Antibody Fv variants against a plant Defective in cullin neddylation protein

Target, Defective in cullin neddylation protein from Pentapetalae: MRKHYLSQFLSLFMLLSPFFPGSEEKQKSIDIESICQLLDLVLGSHFQAQVDYFNEYLKIQSDYKVINMDQWMGFYRFCNEISFPDFSNYDPELAWPLILDNFVEWMRAERT

Starting Fv: VH: QVQLVQSGAEVKKPGASVKVSCKASGYISKDDLIHWVRQAPGQGLEWMGYIHFKNGYAKYNEKFRGKATMTSDTSASTAYMELSSLRSDDTAVYYCARSKNVLNPMDYWGQGTTVTVSS VL: DIVMTQSPSTLSASVGDRVTITCKASQDVYYYLAWYQQKPGKAPKLLISDATSLQSGVPSRFSGSGSGTEFTLTISSLQPDDFATYFCQQYFNPLNTFGQGTKLEIK

Predicted starting complex, target first:
Amino acid sequence: MRKHYLSQFLSLFMLLSPFFPGSEEKQKSIDIESICQLLDLVLGSHFQAQVDYFNEYLKIQSDYKVINMDQWMGFYRFCNEISFPDFSNYDPELAWPLILDNFVEWMRAERT
Amino acid sequence: QVQLVQSGAEVKKPGASVKVSCKASGYISKDDLIHWVRQAPGQGLEWMGYIHFKNGYAKYNEKFRGKATMTSDTSASTAYMELSSLRSDDTAVYYCARSKNVLNPMDYWGQGTTVTVSS
Amino acid sequence: DIVMTQSPSTLSASVGDRVTITCKASQDVYYYLAWYQQKPGKAPKLLISDATSLQSGVPSRFSGSGSGTEFTLTISSLQPDDFATYFCQQYFNPLNTFGQGTKLEIK
């Protein structure tokens, strides 16, 4: 199921993104408001809590005005692979996008 | 330690608005949330929403969207909740409460503000 | 929304009794569950966080257990000061929800 879902996610992402093959002018990023809506649409039914908190983080932080394809794909991988809500298997030394390091740190604030 | 002190009781007529204040004393971190909780006479607790105190982003229970407006004034260390177009069924005690961030309980509560709506 | 359902709604008991209040969540909330005590005319007071962690200053006769969807608050030997209304609350989902409350009355 996870690998089947990942394939469907990649297909849906390509259909809904300006990164879609065949575009002459590629959009390299999507604004915060649009990405939050897209995350709700694509991932909300299966990863509701992760999407809800990530969307809230995106709305309160000021370091990122847009999300690129690498960050988008990184979050989908994060939802599938990382223990939520304790993040017990998250390793910031692995090749995760920096925005996810910051998200995890925010979720852990005042917990220990 | 955090202490939350709310504004005093209010008596309003239907159609009016009311703005309840919640003044925080003590240390308020950048991640602190101020929640608003309603309790109608003889009823349980009803979560209305929270505001991120330092940046002003608010999340609402959908029931209160358009009815309640939450704001914060960090220079005054005060959160506000305004109710518009008051009806008699808005009669309740309104509490503010703090949590340390998401995924934390409400560890400090204000004393409550009684709002009475009567013609 | 995650619905929190408490039982019983009202409980009559005597000083010295062992009492148990249950709280069920409509979805998995892991251990992100709090218990509050409220006396008439007073604000709620946090008793237990993270399902089992007793708050500072709360008597040891109070205990919490459970995880996931089913939680229990237990008072091992009821004291006169314990007659109050008790609420559970989940904070796993950003849209927080309370149980409807359990009123603990003297028999």

Binder residues carry the prefix H: (heavy chain) or L: (light chain), and target residues carry none. Numbering is sequential along each chain and follows no antibody scheme. All structures and binding outcomes were predicted computationally, not measured.

The site combined a helical stretch from Ala49 to Ile60, helical Trp106 and Met107, and loop residues including Phe84, Pro85 and Arg111. In the starting design, which was the first lead, CDR-H2 faced Glu56, Lys59 and Ile60, while CDR-H3 reached Tyr53, Trp106 and Arg111. The light chain covered Ala49, Asp52, Tyr53, Phe84 and Pro85, and also met Arg111.

1. H:Asn104Asp changed a CDR-H3 amide that hydrogen-bonded to Arg111. The calculation strongly disfavored this mutant relative to the start. No reliable binding arrangement emerged, so new contacts could not be read. An acid near arginine might seem attractive, but Arg111 already paired with L:Asp50, and a second negative charge may have upset that pairing.

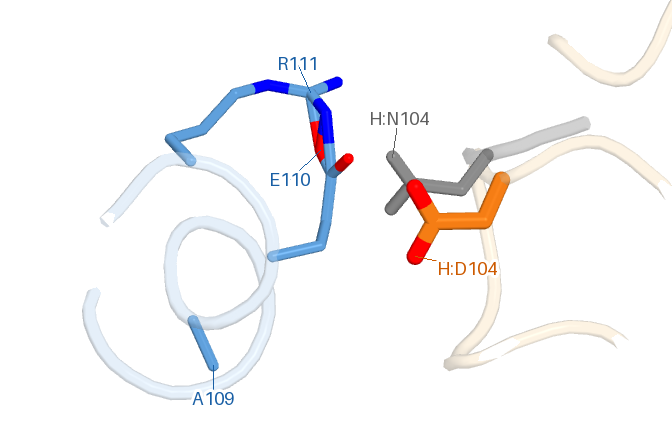
H:Asn104Asp is shown with the old side chain in gray, the new one in orange, and target Ala109, Glu110 and Arg111 in blue. Dashes in these pictures mark polar contacts in a single prediction; some don't hold up in repeat predictions, and the text doesn't count them.

2. L:Tyr30Val replaced a CDR-L1 ring that rested against Pro85. The result was about level with the start, which remained the current lead. Valine made no lasting target contact, while H:Leu103 picked up contact with Pro85. The ring was apparently dispensable, perhaps because other binder residues also covered that proline.

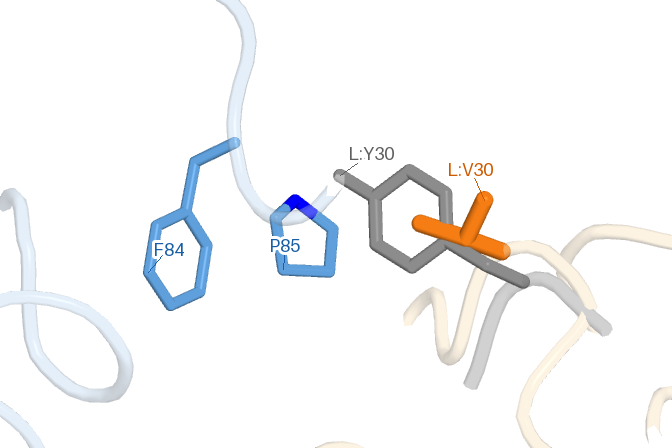
L:Tyr30Val is shown with target Phe84 and Pro85.

3. H:Lys59Ala shortened the CDR-H2 lysine that formed a salt bridge with Glu56. This mutant was heavily disfavored and was dropped. The Fv could no longer be placed on the target with confidence. Loss of a positive charge facing the acidic side of the helix was a plausible cause.

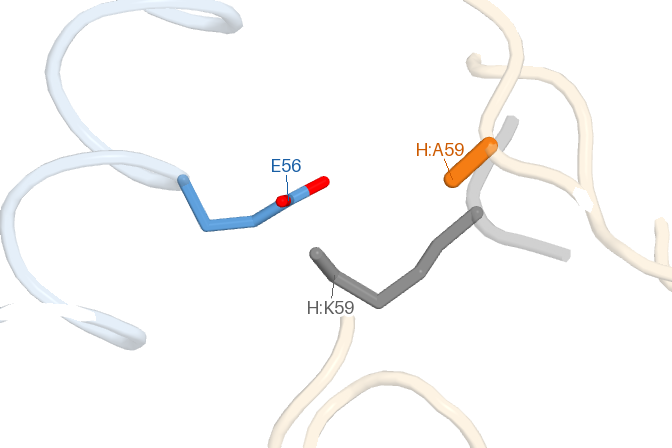
H:Lys59Ala is shown with target Glu56.

4. H:Asn101His altered a CDR-H3 residue that hydrogen-bonded to the backbone of Trp106. The calculation favored the mutant, and it became the current lead. Histidine kept that bond and also lay against Trp106 and Ala109, so the gain probably came from a ring able to combine polar bonding with packing. Elsewhere, H:Asp31 gained a hydrogen bond to Trp106. The model lost the H:Lys59 salt bridge to Glu56, the H:Lys100 contact with Glu110 and the H:Leu103 backbone bond to Arg111, so the lysine's value in mutant 3 may have gone beyond one fixed ion pair.

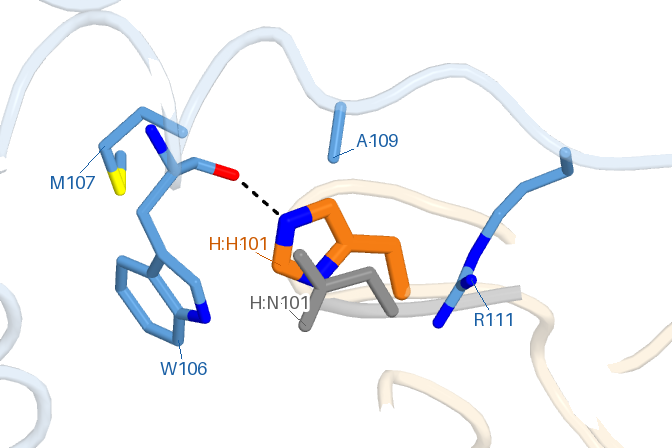
H:Asn101His is shown with target Trp106, Met107, Ala109 and Arg111.

5. H:Tyr57Gln removed a CDR-H2 ring that lay across Glu56, Lys59 and Ile60 of the target. Compared with the current lead, it was disfavored. Glutamine still reached Lys59 and Ile60 but missed Glu56, and the H:Asp31 bond to Trp106 disappeared. A narrow, flexible amide probably covered this helix face less well than a broad ring.

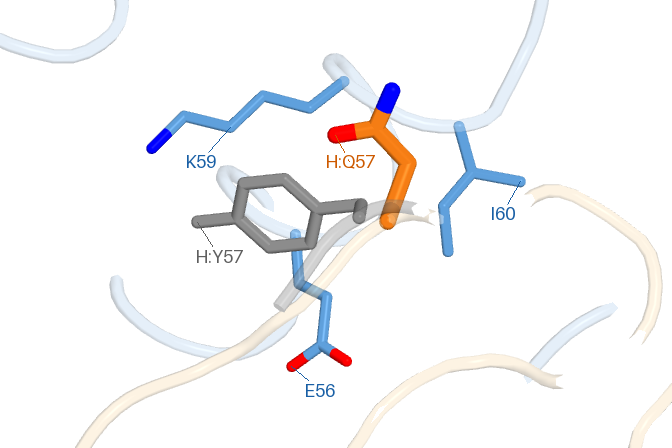
H:Tyr57Gln is shown with target Glu56, Lys59 and Ile60.

6. H:Lys100Arg exchanged basic residues at a CDR-H3 position that now only grazed Arg111. The calculation showed no real preference, so lysine stayed. Arginine just brushed Glu110, and neither side chain seemed engaged enough to matter. The H:Asp31 bond to Trp106 was again lost, this time without evident cost, suggesting that it contributed little.

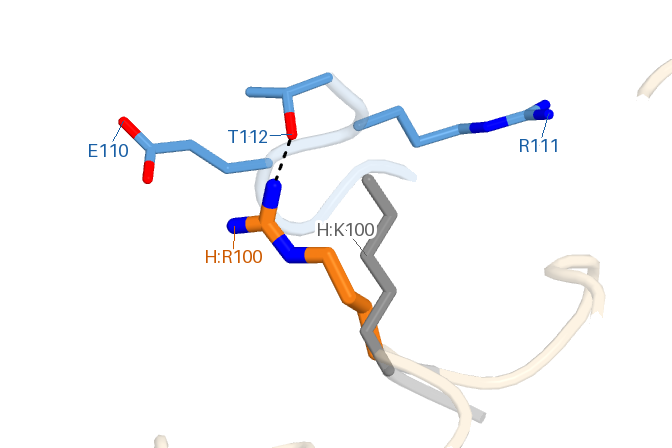
H:Lys100Arg is shown with target Glu110, Arg111 and Thr112.

7. H:Tyr27His changed a CDR-H1 residue in marginal contact with Thr112. The outcome was neutral, and the edit was not kept. Histidine had no consistent target contact, as might be expected at the rim of the site. The H:Leu103 backbone bond to Arg111 returned without a discernible benefit.

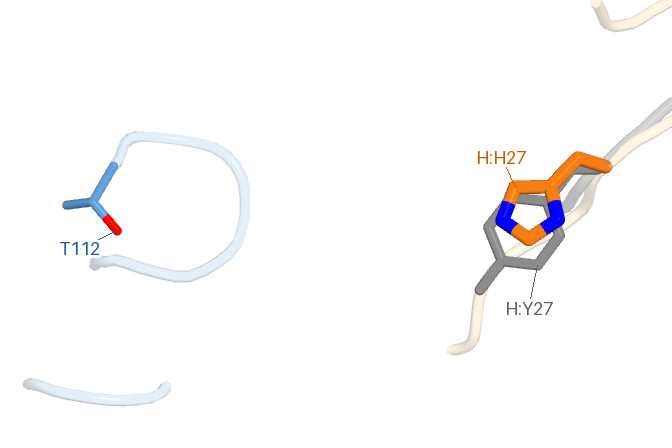
H:Tyr27His is shown with target Thr112.

8. L:Pro94Leu replaced a CDR-L3 proline that sat against Asp52 and Tyr53. This edit was favored by the calculation and joined H:Asn101His in the current lead. Leucine held both contacts and extended to Glu56, while the H:Lys59 salt bridge and the H:Leu103 backbone bond both re-formed. The longer aliphatic side chain likely filled space along the helix, although freeing the backbone from proline's constraint could also have helped.

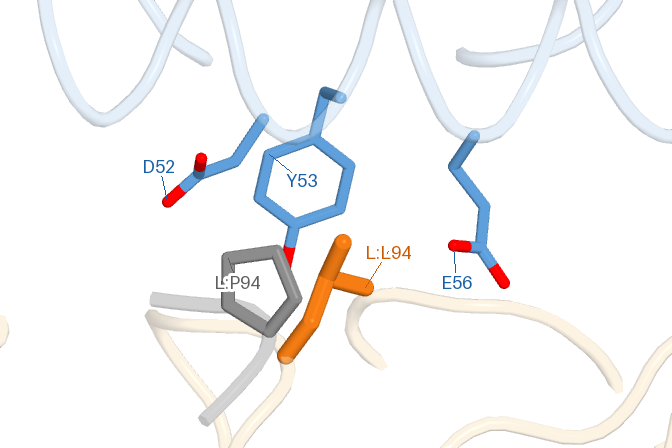
L:Pro94Leu is shown with target Asp52, Tyr53 and Glu56.

9. L:Tyr31Phe took the hydroxyl from a CDR-L1 ring that scarcely reached Arg111. Neither favored nor disfavored, the mutant left the current lead in place. Phenylalanine made the same glancing contact, so the hydroxyl appeared to add little.

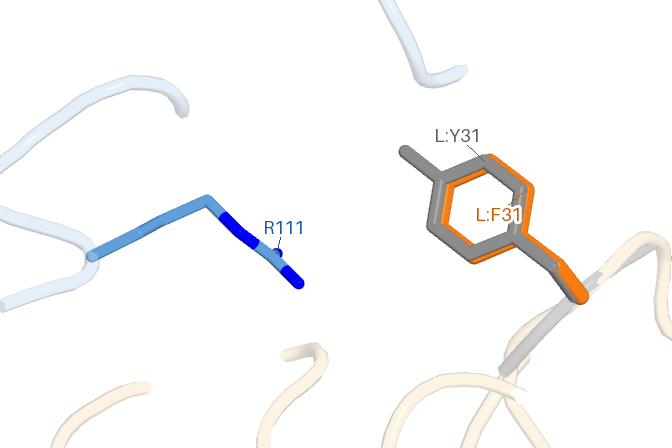
L:Tyr31Phe is shown with target Arg111.

10. H:Tyr50Val replaced a CDR-H2 tyrosine that both hydrogen-bonded to Glu56 and pressed against it. The calculation disfavored it by a wide margin. Valine had no stable contact with the target. Being short and without a hydrogen-bond donor, it presumably left the carboxylate of Glu56 less well covered and short of a partner.

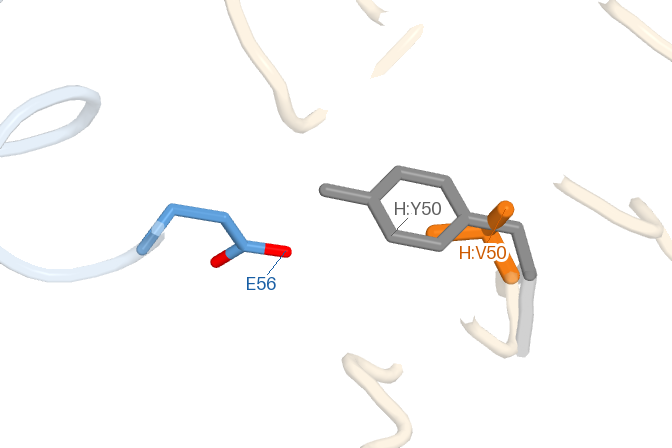
H:Tyr50Val is shown with target Glu56.

11. L:Leu94Ile moved the branch point of the CDR-L3 side chain touching Asp52, Tyr53 and Glu56. The two isomers came out about even, and leucine was retained. Isoleucine reached the same residues, which suggested that aliphatic bulk mattered more here than exact shape.

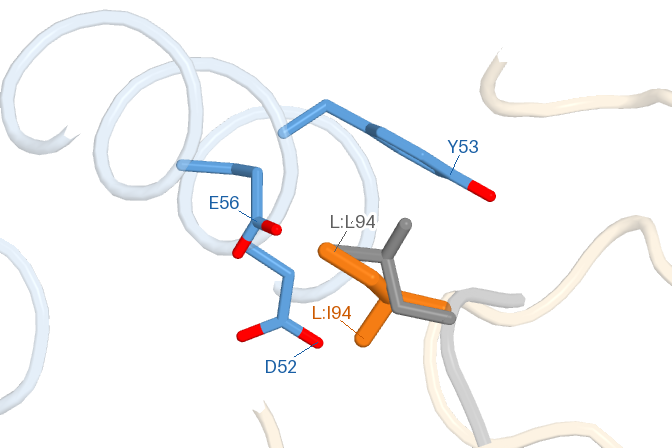
L:Leu94Ile is shown with target Asp52, Tyr53 and Glu56.

12. H:Leu103Glu put an acid in place of the CDR-H3 leucine that leaned on Tyr53 and bonded to Arg111 through its backbone. The mutant was strongly disfavored. Glutamate kept the backbone bond, formed a salt bridge with Arg111 and touched Met107, but it left Tyr53 and the Fv shifted on the target. H:Tyr57 and H:Lys59 lost their contacts with Glu56, and H:His101 lost Ala109. The new ion pair apparently could not repay the lost hydrophobic packing and the disturbance across the site.

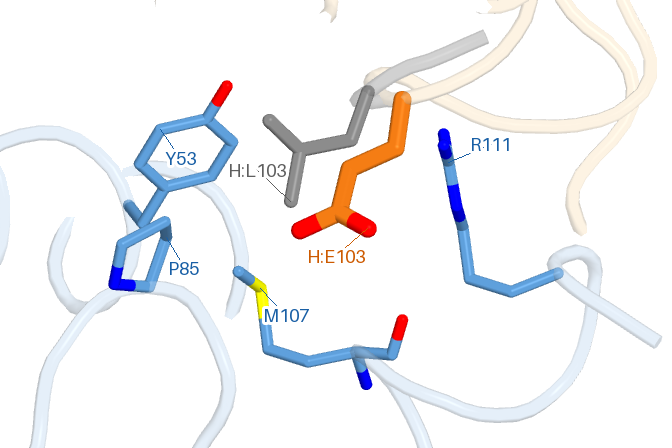
H:Leu103Glu is shown with target Tyr53, Pro85, Met107 and Arg111.

13. H:Asn104Asp was tried again, now in a lead where the asparagine had no persistent target contact. The calculation disfavored it, though less severely than in mutant 1. Aspartate did not engage the target either, and the salt bridge between L:Asp50 and Arg111 was lost. Added contacts of H:His101 with Met107 and L:Tyr30 with Pro85 did not compensate. Both results fitted the idea that an extra acid here disturbed the charge pairing around Arg111.

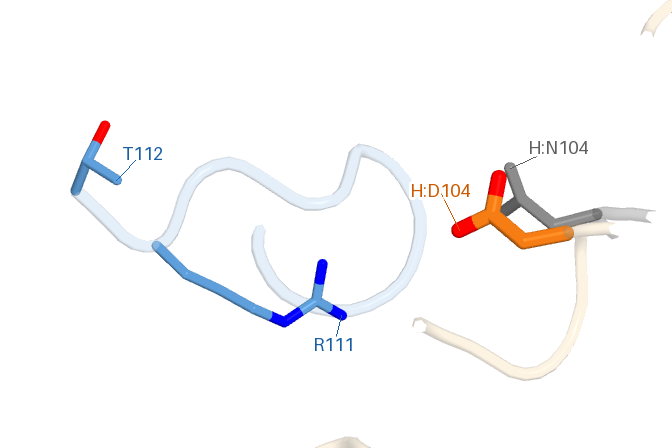
H:Asn104Asp is shown with target Arg111 and Thr112.

14. L:Asn93Ser shortened a CDR-L3 residue that only skimmed Tyr53. The mutant was favored and took over as the current lead. Serine touched Tyr53 just as lightly, so the contacts did not explain the gain. An effect on the loop between L:Phe92 and L:Leu94 was possible but unconfirmed.

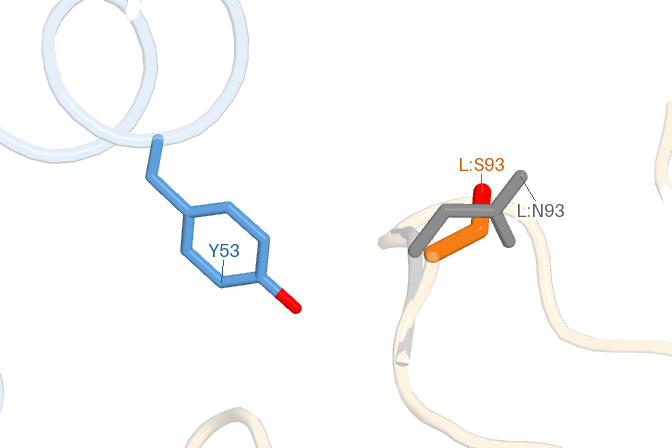
L:Asn93Ser is shown with target Tyr53.

15. L:Tyr31Phe was repeated on this lead, in which the tyrosine made no regular contact with the target. The calculation was essentially indifferent, and tyrosine stayed. Phenylalanine also remained disengaged, consistent with a peripheral position.

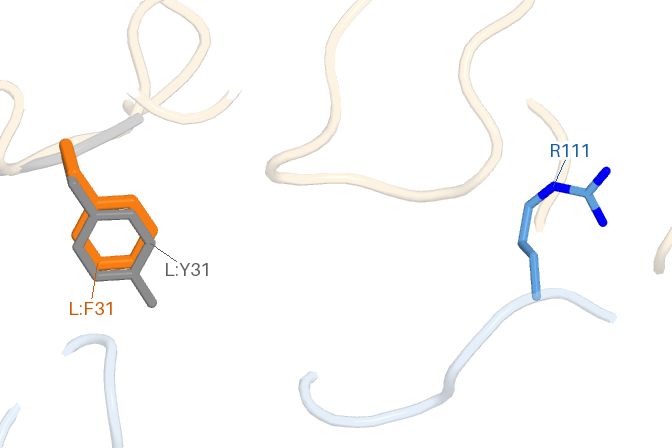
L:Tyr31Phe is shown with target Arg111.

16. H:Asp31Thr removed the charge from a CDR-H1 residue that by then had only faint contact with Trp106 and Ala109. Predicted binding was about unchanged, and the edit was not carried forward. Threonine grazed Trp106 alone, and the acid seemed unnecessary at this edge of the site.

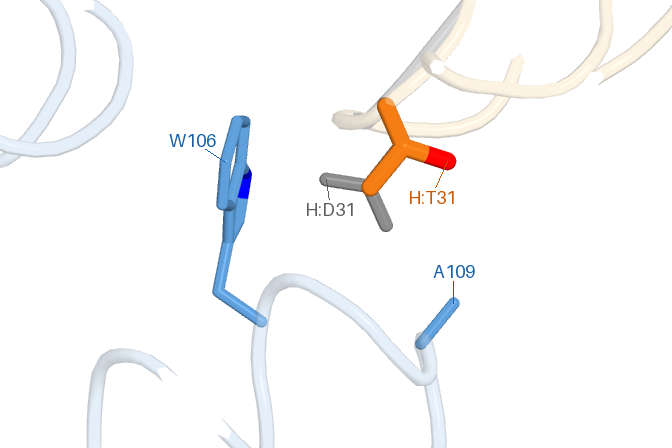
H:Asp31Thr is shown with target Trp106 and Ala109.

The best design of the series was mutant 14, which carried H:Asn101His/L:Asn93Ser/L:Pro94Leu. The calculation strongly favored it over the start, and its interface was predicted with confidence.

Final Fv: VH: QVQLVQSGAEVKKPGASVKVSCKASGYISKDDLIHWVRQAPGQGLEWMGYIHFKNGYAKYNEKFRGKATMTSDTSASTAYMELSSLRSDDTAVYYCARSKHVLNPMDYWGQGTTVTVSS VL: DIVMTQSPSTLSASVGDRVTITCKASQDVYYYLAWYQQKPGKAPKLLISDATSLQSGVPSRFSGSGSGTEFTLTISSLQPDDFATYFCQQYFSLLNTFGQGTKLEIK

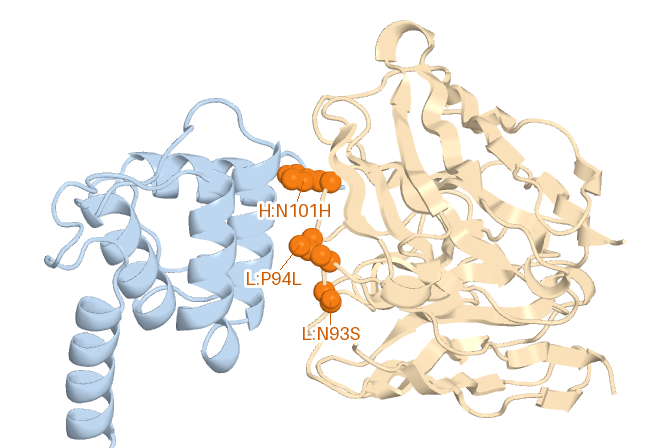
The whole final complex is shown with the target in pale blue, the binder in pale orange, and the side chains that differ from the start as orange spheres.

The predictions favored a binder that surrounded Glu56 with hydrogen-bond donors, aromatic rings and a positive charge. H:Tyr50, H:His52, H:Tyr57 and H:Lys59 supplied these, and the replacements tried at H:50, H:57 and H:59 were all disfavored. Around Tyr53, the preference was for hydrophobic side chains, with leucine at H:103 and leucine or isoleucine at L:94. H:Val102 and L:Phe92 added packing in the models but were never varied. Histidine was preferred to asparagine at H:101, where it could both bond to the Trp106 backbone and pack beside it. Serine was preferred to asparagine at L:93, for no reason visible in the contacts.

The predictions argued against trimming the partners of Glu56, and against placing acids at H:103 or H:104 near Arg111, which already had L:Asp50 as a partner. The edits tried at the rim positions H:27, H:31, H:100, L:30 and L:31 were tolerated but brought no computed gain.